# A minibinder for a muconolactone isomerase domain

The starting design was a helical minibinder of 63 residues, modelled against a bacterial muconolactone isomerase domain-containing protein.

Target sequence: MLVFADIRVNPKDLSPEELWNVWEEETRAALGDMEAGKVVALYKVSGQHRVLAVLDVDSHDELDRILMAGLPMAEVLPVREYTAFAEDIRRRWQQAGSGRPGRRASPGPPP

Starting design: SDYTPALIRMLRRLLPQIPDPDDRAEARRAIRDLEEAARKGDEAEIERAQENAFRFITMIFAR

This is the structural model for those sequences.
């Protein structure tokens, strides 16, 4: 299961030592995830106290342990690779069949 | 567990995102030191290289 994590630290009210300690603990968590083969992508946001990650987790329990480990704060979104999404959509449109996207144009559920 | 492969993977993922050339050179040295220590099998050098790499990665995150 792929998850996008937006990991942020607000440095306001933190001493330089406290800020270092927060990022040290995040580095330790990220290293554990890397060792377990769970890190698909990792980006440092230049000029911000912010790291972006894509994780491949096996369960909600595993995800909860990662996200609830403490600071920094993480926002989490379920994601999938675009090529996998595009292939699934392409296959569904072909199977719908008689291949006629126009034939399916009206049946959508309400808003 | 031996964190050397994981530290190398983290450094390699971060390396192209580091704008400062001196920091990039330091990242490359950290990778080289991890690889060399692992090849020699010297536990003291392995631990030193891992600690240095870990500290460097923390510094990149903390910026």
């Amino acid at each position: 299961m792929l998850v996008f994590a937006d990991i942020r630290v607000n440095p306001k009210d933190l001493s330089p030592e406290e800020l270092w300690n927060v990022w040290e603990e995040e580095t330790r968590a990220a290293l554990g995830d890397m060792e377990a083969g769970k890190v698909v992508a990792l980006y440092k946001v230049s000029g911000q106290h912010r790291v972006l990650a894509v994780l491949d987790v096996d369960s909600h329990d595993e995800l909860d342990r990662i996200l609830m480990a403490g600071l920094p704060m993480a926002e989490v979104l379920p994601v999938r690779e675009y090529t996998a999404f595009a292939e699934d959509i392409r296959r569904r449109w072909q199977q719908a069949g008689s291949g006629r996207p126009g034939r399916r144009a009206s049946p959508g559920p309400p808003p | 567990s031996d964190y050397t492969p994981a530290l190398i993977r983290m450094l390699r993922r971060l390396l192209p995102q580091i704008p400062d050339p001196d920091d990039r050179a330091e990242a490359r040295r950290a990778i080289r030191d991890l690889e060399e220590a692992a090849r020699k099998g010297d536990e003291a050098e392995i631990e030193r290289a891992q600690e240095n790499a870990f500290r460097f990665i923390t510094m990149i995150f903390a910026r």

Every structure here was predicted, and each effect came from comparing computed interfaces rather than from measurement.

The binder met the target with its first and third helices. In helix 1, Y3, A6, L7, R9 and M10 lay along the target helix bearing L31, M34 and E35, while the binder's R13 and Q17 hydrogen bonded to the target backbone between V39 and K44, a stretch that is mostly strand. Helix 3, from F54 onward, covered the target's W20, W23, E24 and T27. Near the end of the binder, the backbones of F61 and R63 bonded to target K44, and that of A62 to target H49.

Step 1. The substitutions M59I and R63N together gave a large predicted loss against the starting design. M59, in helix 3, had rested on target W20, and the terminal R63 had bonded through its backbone to target K44. The variant could not be placed reliably on the target. Isoleucine branches close to the backbone and may fit this helical site less well, but either change could have been responsible.

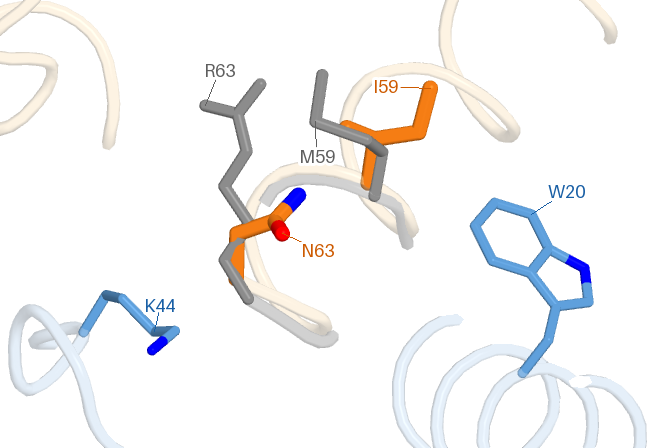
R63N and M59I beside target W20 and K44, with old side chains in gray, new ones in orange and target residues in blue. The close-ups each come from a single predicted structure, whose polar contacts are dashed; the text follows the consensus of the predictions, so the two can differ.

Step 2. I60L with F61H was computed to be strongly unfavorable. Near the end of helix 3, I60 had leaned on target K44, and F61 had sat among the target's W23, T27, L42 and V51. No dependable binding mode remained. A smaller, more polar histidine in that largely hydrophobic pocket seems the likelier cause, although the leucine was not tested separately.

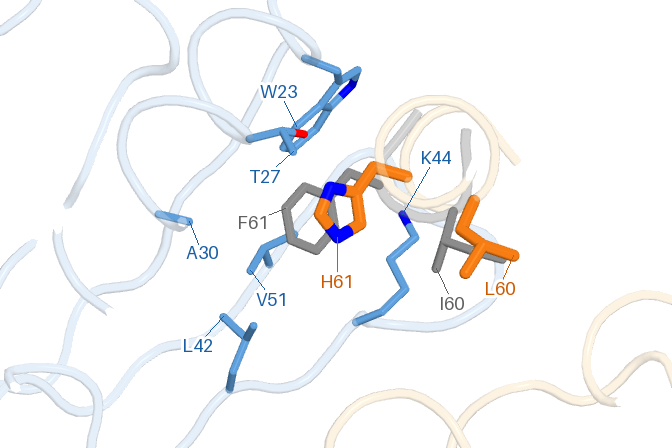
F61H and I60L, laid onto the earlier design's pose, with target W23, T27, L42, K44 and V51.

Step 3. Y3R brought a predicted gain and became the best design so far. The tyrosine, early in helix 1, had lain against target L31 and E35. Arginine kept both contacts and added a salt bridge to E35. That charge pairing probably outweighed two apparent costs: the arginine came near the target's positive R28, and binder S1 lost its hydrogen bond to target E35.

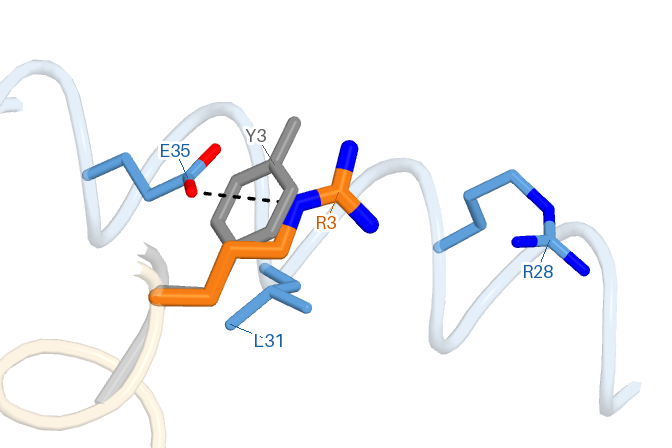
Y3R with the target's R28, L31 and E35.

Step 4. Adding D2K and M59Y was computed to be favorable, and both were carried forward. D2, in helix 1, had made no consistent contact, whereas lysine just grazed target E35. Tyrosine at 59 rested on target W20, as methionine had. Reversing a negative charge near a glutamate could have helped, as could setting an aromatic ring against a tryptophan, and this step did not separate the two.

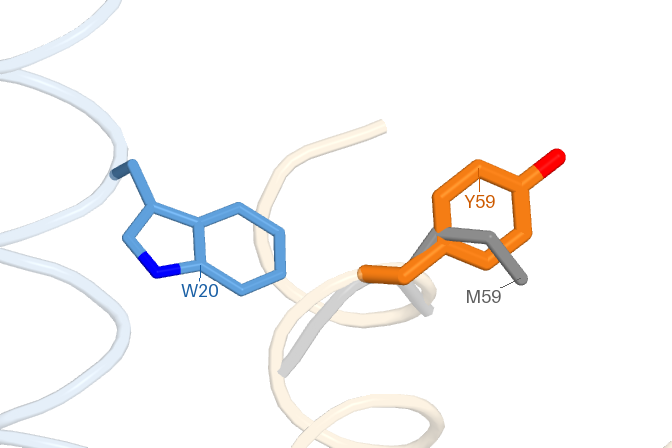
M59Y next to target W20.

Step 5. A large predicted loss followed R9H and A62G. In helix 1, R9 had lain along target M34 and hydrogen bonded to its backbone. In helix 3, A62 had touched target W23 and made a backbone bond to target H49. The variant's position was uncertain. Histidine lacks arginine's reach, while glycine removes a methyl group and tends to loosen helices, so both ends of the interface may have suffered.

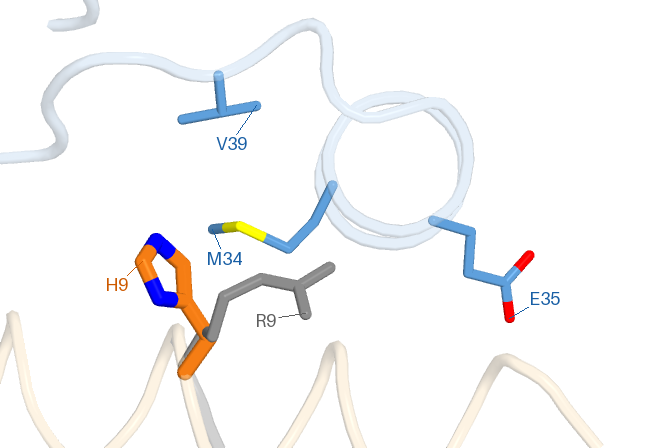
R9H, overlaid on the earlier pose, with target M34, E35 and V39.

Step 6. F61N and R63P were computed to be highly unfavorable as a pair. F61 had been nestled against target W23, T27 and V51, and both replaced residues had made backbone bonds to target K44. No convincing complex emerged. Asparagine cannot fill the space of a phenyl ring, and proline restricts the backbone and lacks an amide hydrogen, so either could have disrupted this region.

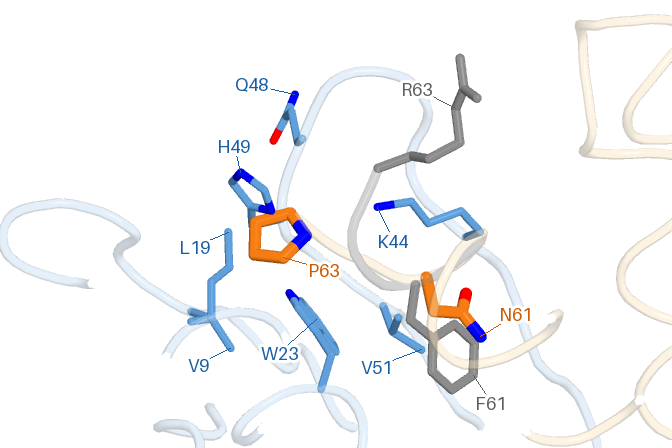
F61N and R63P, superimposed on the earlier pose, with target W23, K44, Q48, H49 and V51.

Step 7. Combining F54Y with Y59F produced a large predicted loss. F54, in helix 3, had covered the target's E24, T27, R28 and L31. Tyrosine gained a hydrogen bond to the E24 backbone but gave up L31, while phenylalanine at 59 stayed on target W20. These modest contact changes do not readily explain so large an effect, but they show that an extra hydrogen bond need not improve a design.

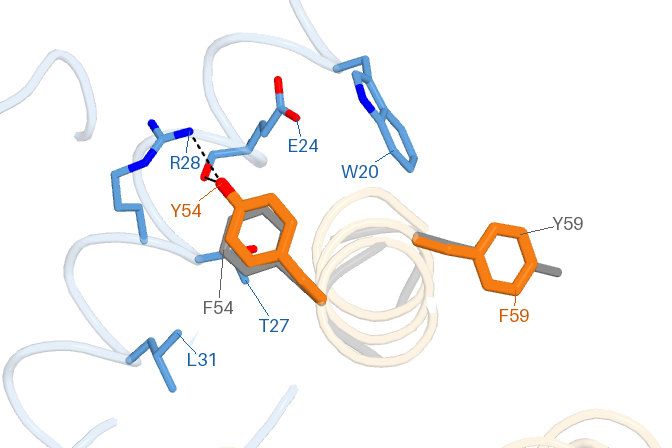
F54Y and Y59F with target W20, E24, T27, R28 and L31.

Step 8. For R13E with R63L, the computed effect was strongly unfavorable. R13, in helix 1, had touched target M34 and L42 and bonded to the backbone of target V39 and V40, while R63 had kept its backbone bond to target K44. The variant had no trustworthy placement. Glutamate cannot donate hydrogen bonds as arginine does, and its charge may sit poorly beside backbone carbonyls, though the leucine could also have contributed.

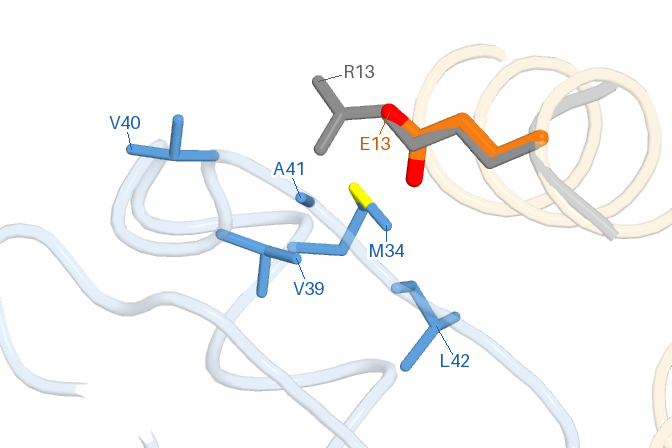
R13E, laid onto the earlier pose, with target M34, V39, V40, A41 and L42.

Step 9. K2Q and A62E led to a large predicted loss. K2 had only brushed target E35, whereas A62 had sat directly against target W23 and bonded to target H49. With no reliable model of the new complex, the cause is uncertain. A larger, charged side chain next to the tryptophan is the more plausible source of trouble.

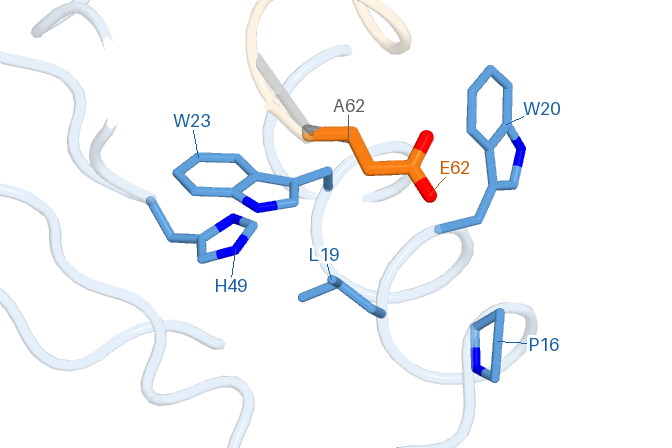
A62E, overlaid on the earlier pose, with target L19, W20, W23 and H49.

Step 10. The pair F54Q and R63K was computed to be very unfavorable. Glutamine at 54 kept only target L31, losing the ring's contacts with E24, T27 and R28. Elsewhere, the salt bridge between binder R3 and target E35 disappeared. Lysine at 63 preserved the backbone bond to target K44, which suggests, without proving it, that the missing ring mattered more.

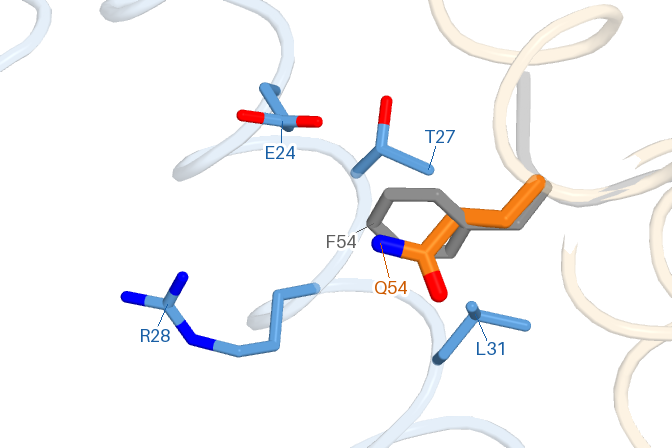
F54Q with the target's E24, T27, R28 and L31.

Step 11. On its own, T58K caused a large predicted loss. This helix 3 threonine had fitted against target W20, W23 and E24 while hydrogen bonding to target T27. The lysine variant could not be positioned with any certainty. Although lysine might seem a natural partner for E24, it was probably too long for a site that suited a short side chain with a hydroxyl.

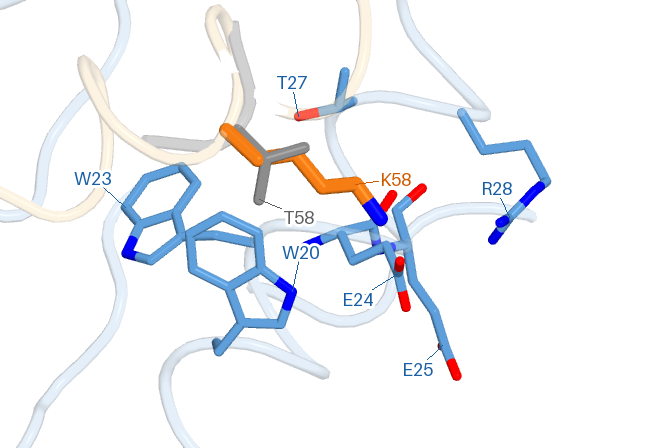
T58K, superimposed on the earlier pose, with target W20, W23, E24 and T27.

Step 12. R13M and R63Q yielded a predicted gain, joining K2, R3 and Y59 in the best design so far. Methionine gave up arginine's hydrogen bonds to the target backbone but lay against target M34, V39, A41 and L42. Glutamine kept the backbone bond to target K44, and binder F61 regained the contact with target L42 that it had made in the starting design. Fuller coverage of a hydrophobic patch may have repaid the lost bonds, although a contribution from glutamine cannot be excluded.

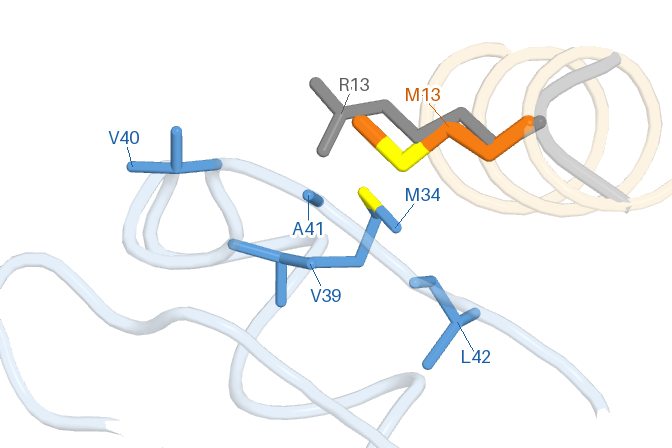
R13M with target M34, V39, V40, A41 and L42.

Step 13. M13L left the prediction essentially unchanged, so methionine stayed. Leucine touched only target L42, dropping the contacts with M34, V39 and A41. The contacts do not account for this tie, which cautions against giving methionine's wider reach too much credit. A nonpolar side chain near L42 may be enough.

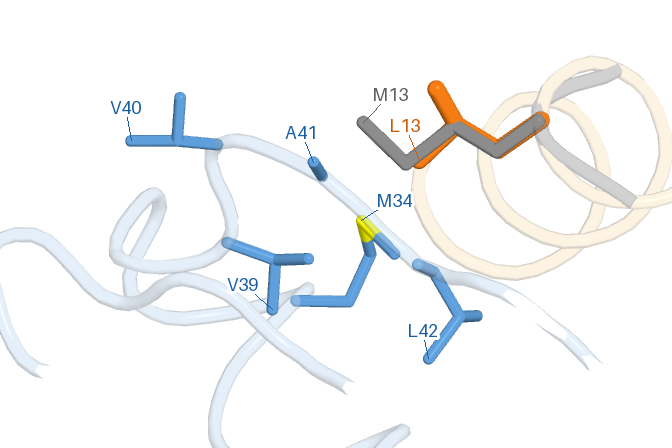
M13L with the target's M34, V39, V40, A41 and L42.

Step 14. The single substitution R55V was computed to be strongly unfavorable. R55, in helix 3, had made only glancing contact with target W20, yet the variant had no well-defined binding mode. So faint a contact explains little. Valine favors helices less than arginine does and may have disturbed the segment carrying the binder's F54 and T58.

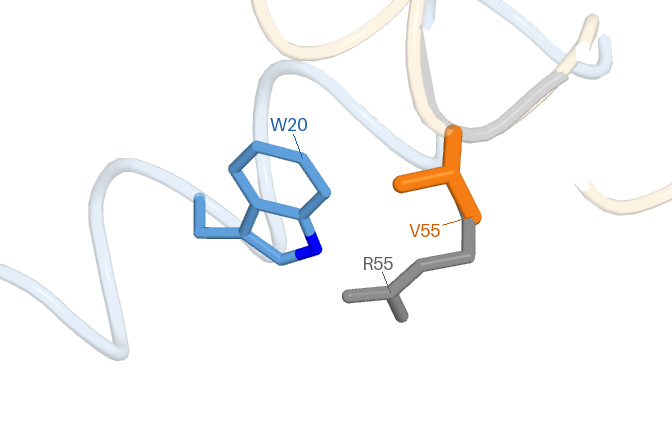
R55V, laid onto the earlier pose, beside target W20.

Step 15. With F54I came a large predicted loss. The phenyl ring had spanned target E24, T27, R28 and L31, and with isoleucine no reliable complex was found. Because this substitution was made alone, it showed that hydrophobic character was not sufficient here. The broad, flat ring probably fits the target helix in a way that a branched side chain cannot.

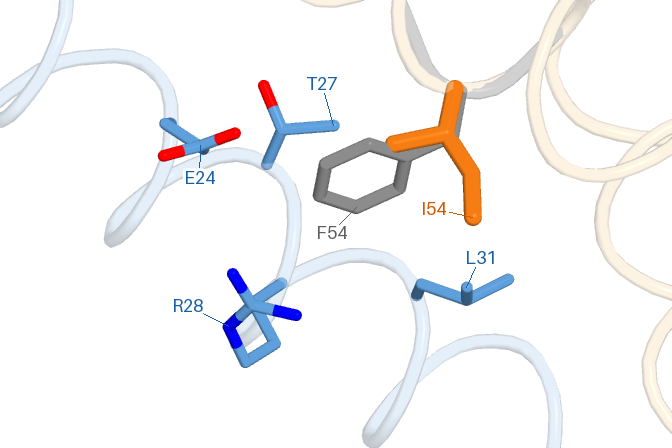
F54I, overlaid on the earlier pose, with target E24, T27, R28 and L31.

Step 16. R9G was highly unfavorable in the computation. Glycine removed the side chain that had both rested on target M34 and bonded to its backbone, and the binder's placement became uncertain. The loss could reflect those missing interactions, a more flexible helix 1, or both.

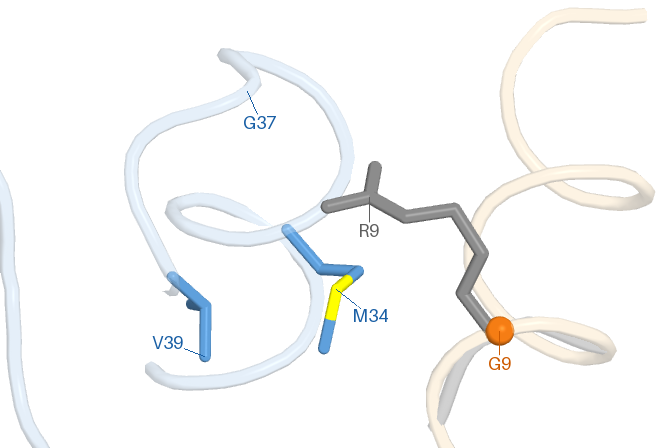
R9G, superimposed on the earlier pose, with target M34, G37 and V39.

Step 17. A62F together with Q63W resulted in a predicted loss. Phenylalanine retained alanine's contact with target W23 and its backbone bond to target H49, and also reached target L19 and W20. Tryptophan at 63 lost the backbone bond to target K44 and only skimmed the target's K44, G47 and Q48. Two bulky residues may have shifted the end of the chain, costing more than the added packing returned.

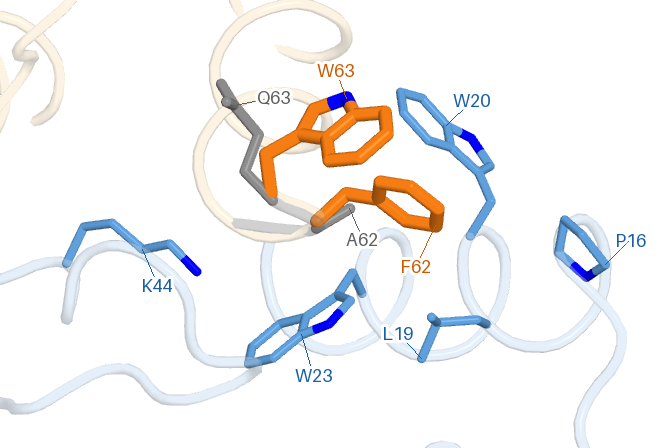
A62F and Q63W with target P16, L19, W20, W23 and K44.

The best design overall was the one from step 12, carrying D2K, Y3R, R13M, M59Y and R63Q. It represented a large predicted gain over the start, and its interface was modelled with confidence.

Final design: SKRTPALIRMLRMLLPQIPDPDDRAEARRAIRDLEEAARKGDEAEIERAQENAFRFITYIFAQ

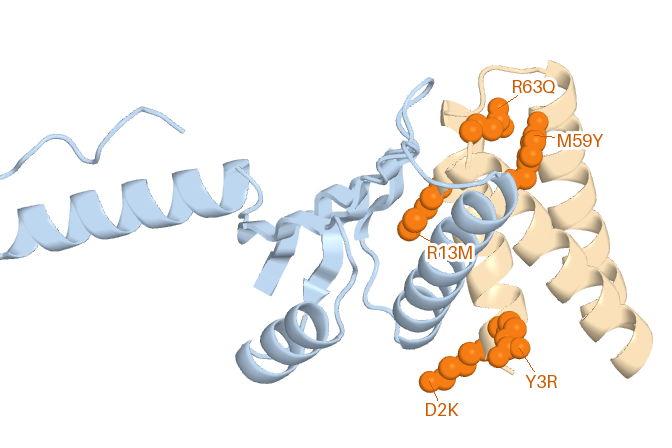
The whole final complex, with the target in pale blue, the binder in pale orange and the side chains that differ from the start as orange spheres.

For this target, the predictions favor a binder whose helix 3 fits closely over the surface around target W20, W23 and T27. The clearest preferences, each backed by a single substitution, are for phenylalanine at binder position 54 and a compact, hydrogen-bonding threonine at 58. Paired substitutions suggest keeping phenylalanine at 61 and alanine at 62, with tyrosine at 59 a suitable partner for target W20. Position 63 bonded through its backbone as arginine, lysine or glutamine, so preserving that link to target K44 may matter more than the exact side chain.

Along helix 1, the predictions favor arginine at 3 to pair with target E35, possibly helped by lysine at 2, and arginine at 9 to reach the backbone of target M34. Methionine and leucine served about equally at 13, beside target L42. The binder's M10 and Q17 supplied packing and hydrogen bonds to the target backbone, respectively, in both the starting and final models, but were never varied.

The predictions argue against glycine at binder position 9, isoleucine at 54, valine at 55 and lysine at 58. Less certainly, since these changes came in pairs, they discourage negative charge at 13 or 62, polar replacements for the rings at 54 and 61, and bulky aromatics at the last two positions.